# Fitting a minibinder to an HTH LytTR-type domain-containing protein

The target surface covered by this binder combines a helical stretch with neighboring strands and loops, mixing hydrophobic side chains with polar and acidic ones. It belongs to an HTH LytTR-type domain-containing protein from Oscillatoriales, and the sequence may represent just one domain.

Target sequence: MPKGSFAEYNATTATQITFYYDNGHDETFSIPIPSAELAPLLSQLLNQAWLTFHLVDQTVMINMAKVEKVELKPPVMELEGEGIFLNSQRVTALHRGAVGRFKVTE

Starting minibinder, 66 residues: SEEEHKMAVLQFVIGYLESVIAEAARMAREPEAGESEEERRRRIRELLRSAFSWARRILRKYFGDQ

This is the structural model for those sequences.
């Protein structure tokens, strides 16, 4: 394994994709392409019924009908289309706290 | 290493293109409900065009265009 696989993850050379399955399990793969370069093919990848990863020691096939959420790191800022909202924030303090508006840490 | 990363990129591109070709074949066999043959042909053509355009650009970036 290259020394920099995870411990020295370089956002300019690779993209991490995490699949969250409807059984509560999740799996993360490293794609050796920067997220900006991955953007044009994401729609096609995520619309396939089965997604296949050829790893060094195995082939993994993912039933996309069983995937509830996909996360990509670093962000894919070049993603286009309807339903895409730039500069969004996760509002966990408001949801969790329930004390007026969420608290800004300033 | 740089050479190991380039080979990983190549393997990824090949696998992606193989999956795209398999998807195109599936689309040719299984039209969507209410889809005309021309709409299906157009979807297949666009899928292949965009995938190969992307692959060519990526390989040029990592291996140099020659």
């Amino acid at each position: 394994m290259p020394k920099g696989s995870f411990a020295e993850y370089n956002a300019t050379t690779a993209t991490q994709i995490t699949f969250y399955y409807d059984n509560g399990h999740d799996e993360t793969f490293s794609i050796p392409i920067p997220s900006a370069e991955l953007a044009p093919l994401l729609s096609q990848l995520l619309n396939q019924a089965w997604l296949t990863f050829h790893l060094v020691d195995q082939t993994v096939m993912i039933n996309m009908a069983k995937v509830e959420k996909v996360e990509l790191k670093p962000p894919v800022m070049e993603l286009e289309g309807e339903g895409i909202f730039l500069n969004s924030q996760r509002v966990t303090a408001l949801h969790r706290g329930a004390v007026g508006r969420f608290k800004v840490t300033e | 290493s740089e050479e190991e990363h380039k080979m990983a990129v190549l393997q990824f591109v090949i696998g992606y293109l193989e999956s795209v070709i398999a998807e195109a074949a599936r689309m040719a066999r299984e039209p969507e409900a209410g889809e005309s043959e021309e709409e299906r042909r157009r979807r297949i053509r666009e899928l292949l065009r965009s995938a190969f355009s992307w692959a060519r650009r990526i390989l040029r970036k990592y291996f140099g265009d020659q």

At the start, the binder's first helix lies against target Thr13, Ile31 to Ile33, Leu38, Leu41, Gln44 and Leu45. Its second helix follows the target from Glu37 to Gln44.

All structures and outcomes here are computed predictions, with no experimental check. Each step mutates the parent, meaning the best design so far.

## Step 1. What does Q11R do in the first helix?

Prediction: Q11R leaves predicted affinity about the same. Neither binder Gln11 nor the longer, positively charged arginine keeps a consistent contact with the target, so the new charge appears to have no partner. The parent is kept.

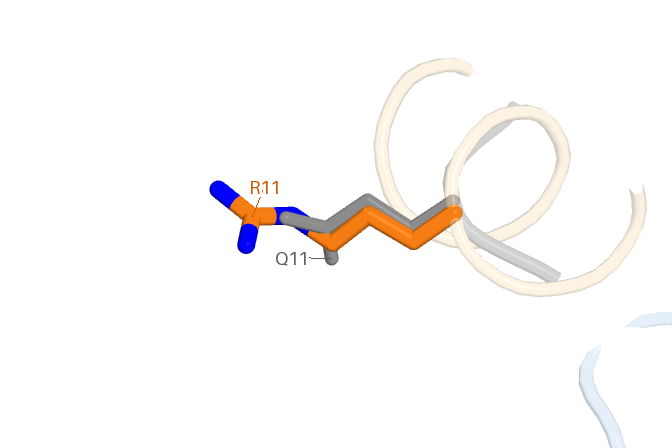
Q11R is shown with the old side chain in gray and the new in orange; target residues, blue in close-ups, are too distant to appear here. Only one of the repeated predictions is pictured each time, with dashes for its possible hydrogen bonds; a bond that most other predictions lack is treated as absent in the text.

## Step 2. Does shortening an acidic side chain with E4D matter?

Prediction: The calculation has no real preference between E4D and the parent, which stays. Binder Glu4, early in the first helix, has no lasting target contact. The placement of Asp4 is uncertain, so its contacts cannot be interpreted.

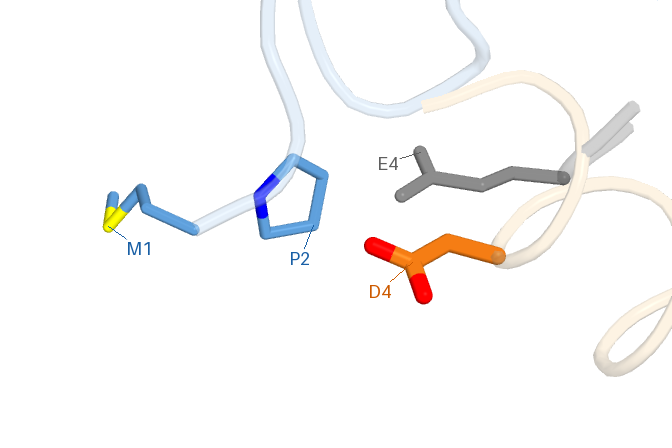
E4D is shown with target Met1 and Pro2.

## Step 3. What if E4A removes that charge?

Prediction: E4A performs much like the parent in silico and is not adopted. Like the glutamate, binder Ala4 forms no stable contact. Elsewhere, binder Trp54 stops resting on target Pro40, at no evident cost. Position 4 seems to need neither the length nor the charge of glutamate.

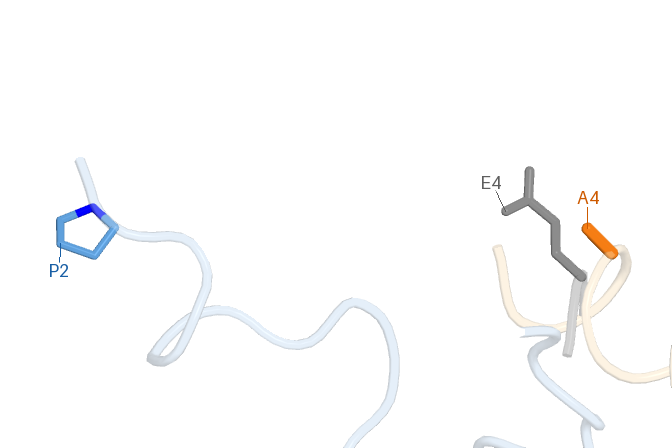
E4A is shown with target Pro2.

## Step 4. How does a smaller side chain fare in Y16V?

Prediction: Y16V is predicted to bind more tightly and becomes the parent. In the first helix, binder Tyr16 lies against target Leu41 and Leu45 and hydrogen-bonds to Gln44, whereas Val16 keeps only the Leu45 contact. Binder Tyr62 gains packing against target Ile33, while binder His5 loses its packing and backbone hydrogen bond with target Thr13.

A compact hydrophobic residue may let the helices settle better on the target, although the contacts alone do not establish this.

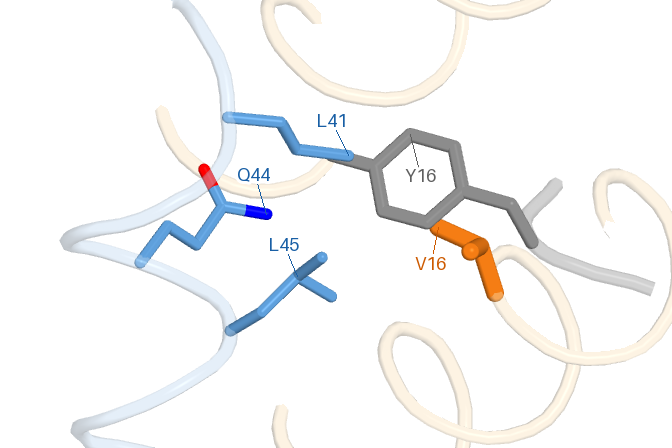
Y16V is shown with target Leu41, Gln44 and Leu45.

## Step 5. What happens when F12V trims another aromatic residue?

Prediction: F12V is strongly disfavored by the calculation and is dropped. Binder Phe12 reaches from the first helix into a hydrophobic patch of target Ile31, Pro32, Ile33 and Leu38. Val12 cannot be placed reliably, but it is plausibly too short to cover the surface that the ring buries.

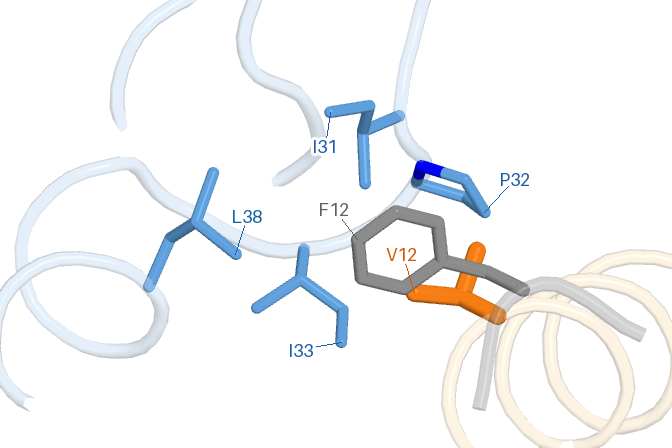
F12V is shown with target Ile31, Pro32, Ile33 and Leu38.

## Step 6. What do S50R and R57W do together in the second helix?

Prediction: With S50R and R57W, predicted affinity is much higher, and both are carried forward. In the parent, binder Ser50 only grazes target Leu41 and Gln44, and Arg50 makes similarly light contact with these and with Pro40. Binder Arg57 just brushes target Pro40, whereas Trp57 lies against target Glu37.

The broad indole ring may cover the nonpolar stem of that glutamate. Since the mutations arrive together, however, neither can be credited with the gain.

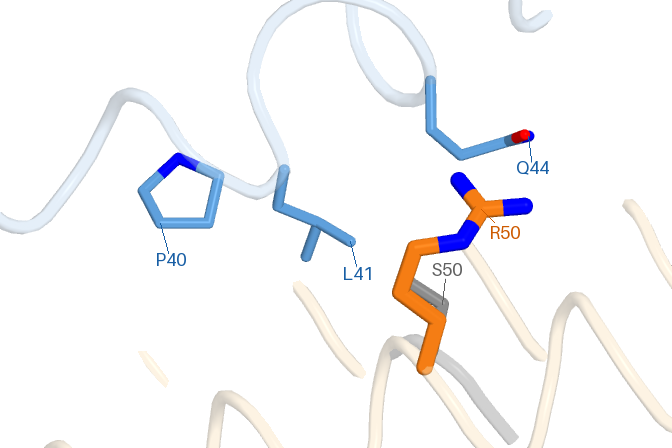
S50R is shown with target Pro40, Leu41 and Gln44.

## Step 7. How does the more polar I14T affect the design?

Prediction: Computed affinity is essentially unchanged by I14T, so the parent remains. Binder Ile14, in the first helix, only skims target His54, and the smaller threonine has no persistent contact. Such a marginal interaction probably contributes little.

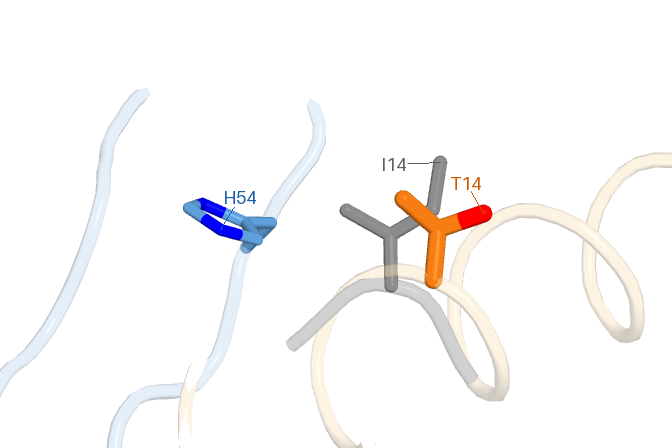
I14T is shown with target His54.

## Step 8. What does S1D change at the binder's N-terminus?

Prediction: S1D is neither favored nor disfavored by the calculation and is not kept. This loop position does not consistently engage the target as serine or aspartate, which may explain why the added charge makes little difference.

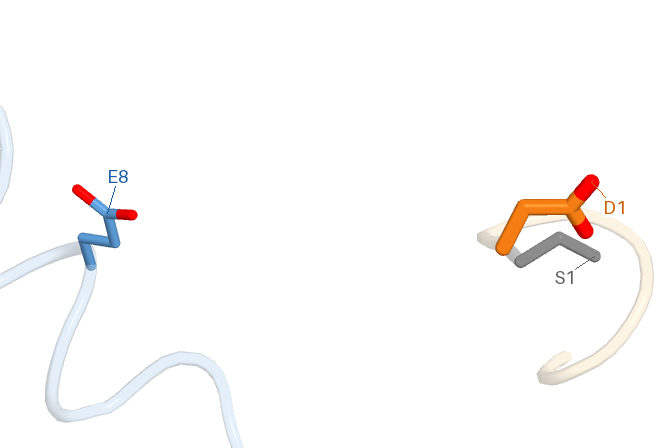
S1D is shown with target Glu8.

## Step 9. What comes of adding a hydroxyl with F12Y?

Prediction: F12Y is predicted to bind more weakly, and binder Phe12 stays. Tyr12 still meets target Ile31, Pro32 and Leu38 but gives up Ile33. Binder Glu18 also loses its packing against target His54. The hydroxyl adds bulk and is costly to bury without a partner, so it may shift the ring within this hydrophobic patch.

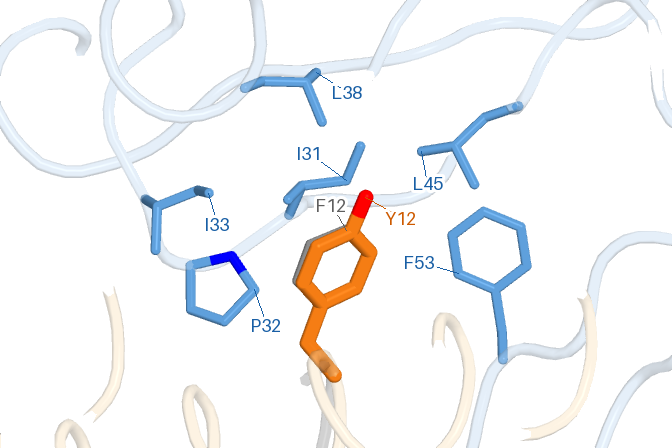
F12Y is shown with target Ile31, Pro32, Ile33, Leu38, Leu45 and Phe53.

## Step 10. How does a positive charge fare in V9K?

Prediction: V9K underperforms in silico by a wide margin and is discarded. Binder Val9, in the first helix, sits against target Pro32 and Ile33, while Lys9 retains only Pro32. Binder His5 loses its hydrogen bond to the Pro32 backbone, and binder Tyr62 leaves Ile33, although binder Arg50 gains packing with target Leu41. A long, charged side chain probably suits this nonpolar spot poorly and disturbs its neighbors.

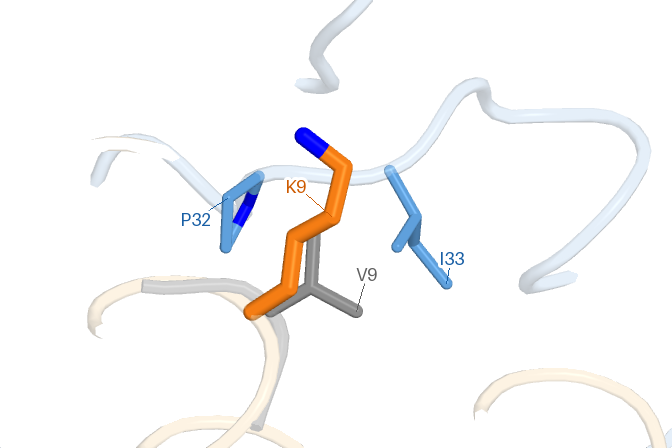
V9K is shown with target Pro32 and Ile33.

## Step 11. What follows when E23Q turns an acid into an amide?

Prediction: The calculation favors E23Q, making it the new parent. Late in the first helix, binder Gln23 keeps the glutamate's packing against target Gln48 and adds a hydrogen bond to the target Ala49 backbone. Unlike a carboxylate, an amide can donate a hydrogen bond, which may explain the preference.

Other shifts may contribute. Binder Arg26 now meets target Ala49, binder Arg50 meets target Leu41, and the backbone of binder Leu47 hydrogen-bonds to target Gln44. The backbone of binder Ser19 loses its hydrogen bond with target Gln48.

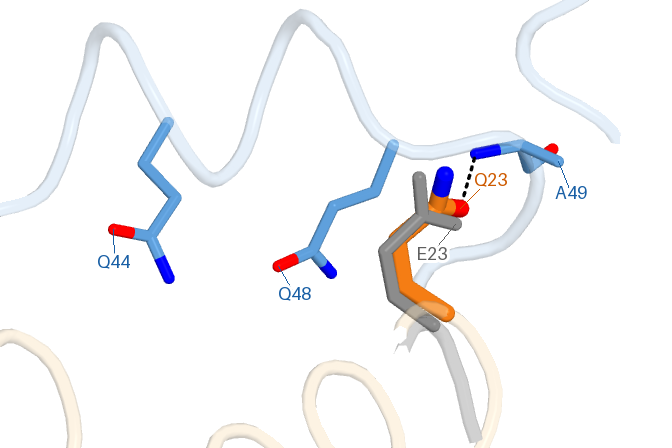
E23Q is shown with target Gln44, Gln48 and Ala49.

## Step 12. Does the extra carbon in V9I make a difference?

Prediction: V9I is predicted to bind about as tightly as the parent, which is retained. Binder Ile9 covers target Pro32 and Ile33 just as valine does. Taken with V9K, this suggests that the position accepts a little extra bulk if the side chain stays branched and hydrophobic.

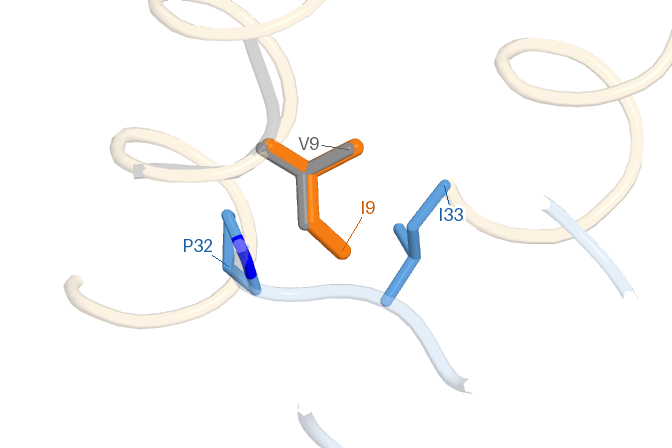
V9I is shown with target Pro32 and Ile33.

## Step 13. What is the joint effect of R26E and K61A?

Prediction: Predicted affinity is far lower with R26E and K61A, and neither is kept. In the first helix, binder Arg26 rests on target Ala49. In the second, binder Lys61 lies along target Glu37 and forms a salt bridge with it. Neither replacement maintains a target contact.

Binder Ser19 and Gln23 also lose their respective hydrogen bonds to the backbone of target Thr52 and Ala49, and binder Glu18 no longer packs against target His54. In exchange, Gln23 hydrogen-bonds to target Gln48 and binder Trp57 meets target Pro40. Both helices appear to lose support, but the cost cannot be divided between the mutations.

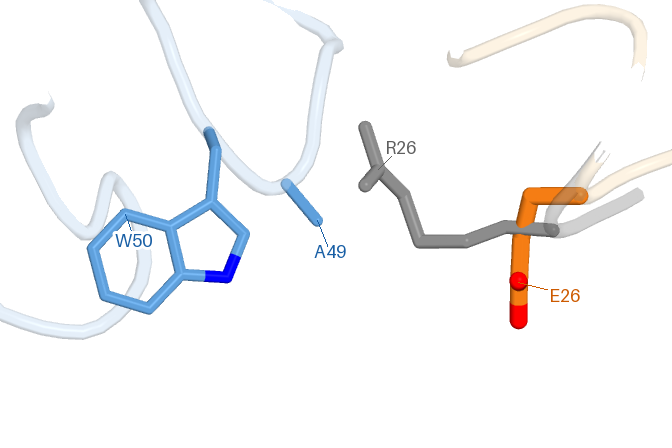
R26E is shown with target Ala49 and Trp50.

## Step 14. How does a larger ring fare in F12W?

Prediction: F12W is predicted to bind much more weakly, so the parent stands. Binder Trp12 keeps the contacts with target Ile31, Pro32 and Ile33 but loses Leu38. Binder His5 regains its packing and hydrogen bond at target Thr13. Meanwhile, binder Glu18 loses its packing with target His54, and binder Ser19 and Gln23 lose their hydrogen bonds to the target backbone. The indole may be too bulky for the patch, tilting the first helix away from these partners.

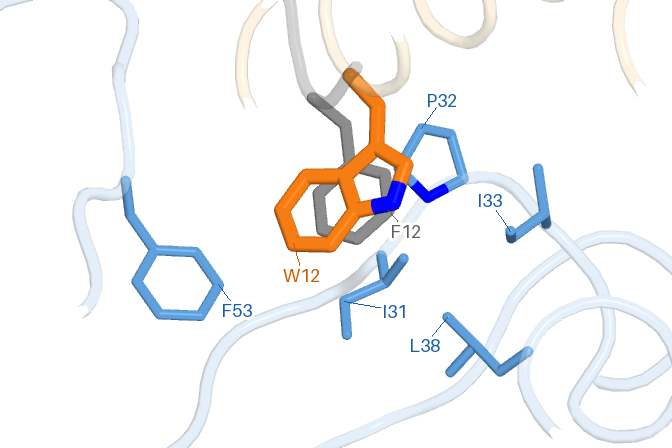
F12W is shown with target Ile31, Pro32, Ile33, Leu38 and Phe53.

## Step 15. What if K61F exchanges a charge for a ring?

Prediction: K61F is disfavored by the calculation and is set aside. Binder Lys61 offers target Glu37 both packing and a salt bridge, whereas Phe61 makes only glancing contact with it. Losing the charge pair is a likely cause, consistent with the double mutation that includes K61A.

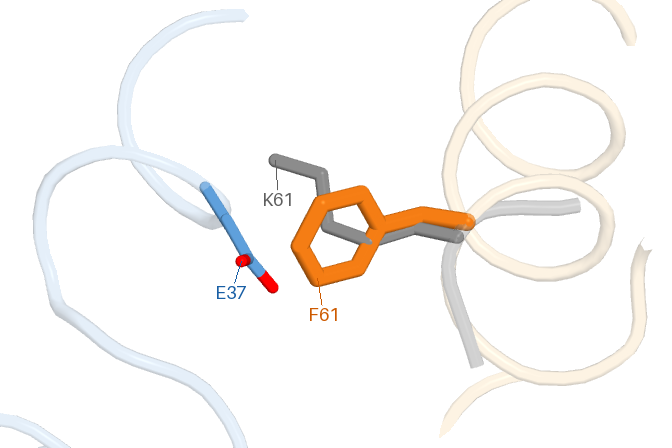
K61F is shown with target Glu37.

## Step 16. What does Q11R do in the current parent?

Prediction: Q11R outperforms the parent in silico and is carried forward. Binder Gln11 now lightly touches target His54, and the longer arginine packs against it. In step 1, neither residue engages the target consistently and the same mutation is neutral. The intervening mutations may have brought His54 within reach, so a mutation's value can depend on its parent.

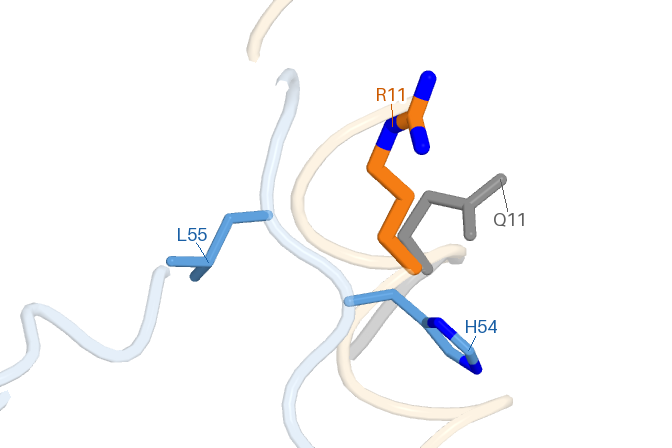
Q11R is shown with target His54 and Leu55.

## The resulting design

The best design overall carries Q11R, Y16V, E23Q, S50R and R57W. Its predicted affinity is far higher than that of the starting design, and its interface is modelled with confidence.

Final sequence: SEEEHKMAVLRFVIGVLESVIAQAARMAREPEAGESEEERRRRIRELLRRAFSWARWILRKYFGDQ

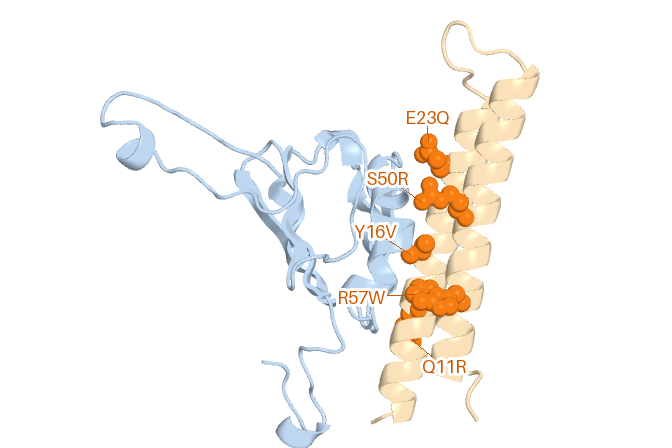
The whole final complex is shown with the target in pale blue, the binder in pale orange and the side chains that differ from the start as orange spheres.

## What this target wants from a binder

The predictions favor a closely fitted hydrophobic face on the first helix. Binder Phe12 covers target Ile31, Pro32, Ile33, Leu38 and, in the final model, Phe53. Binder position 9 suits valine or isoleucine against target Pro32 and Ile33, and position 16 prefers valine to tyrosine beside target Leu45.

Around this core, they favor glutamine at binder position 23, hydrogen-bonded to the target Ala49 backbone, and arginine at position 11 once it can reach target His54. On the second helix, they favor Lys61 paired with target Glu37, along with Arg50 and Trp57, which are supported only as a pair. In the final model, binder Trp54, Trp57, Ile58 and Tyr62 also gather around Glu37.

The calculations argue against valine, tyrosine or tryptophan at binder position 12, lysine at position 9, phenylalanine at position 61, and R26E combined with K61A. The mutations tried at positions 1, 4 and 14 make little predicted difference.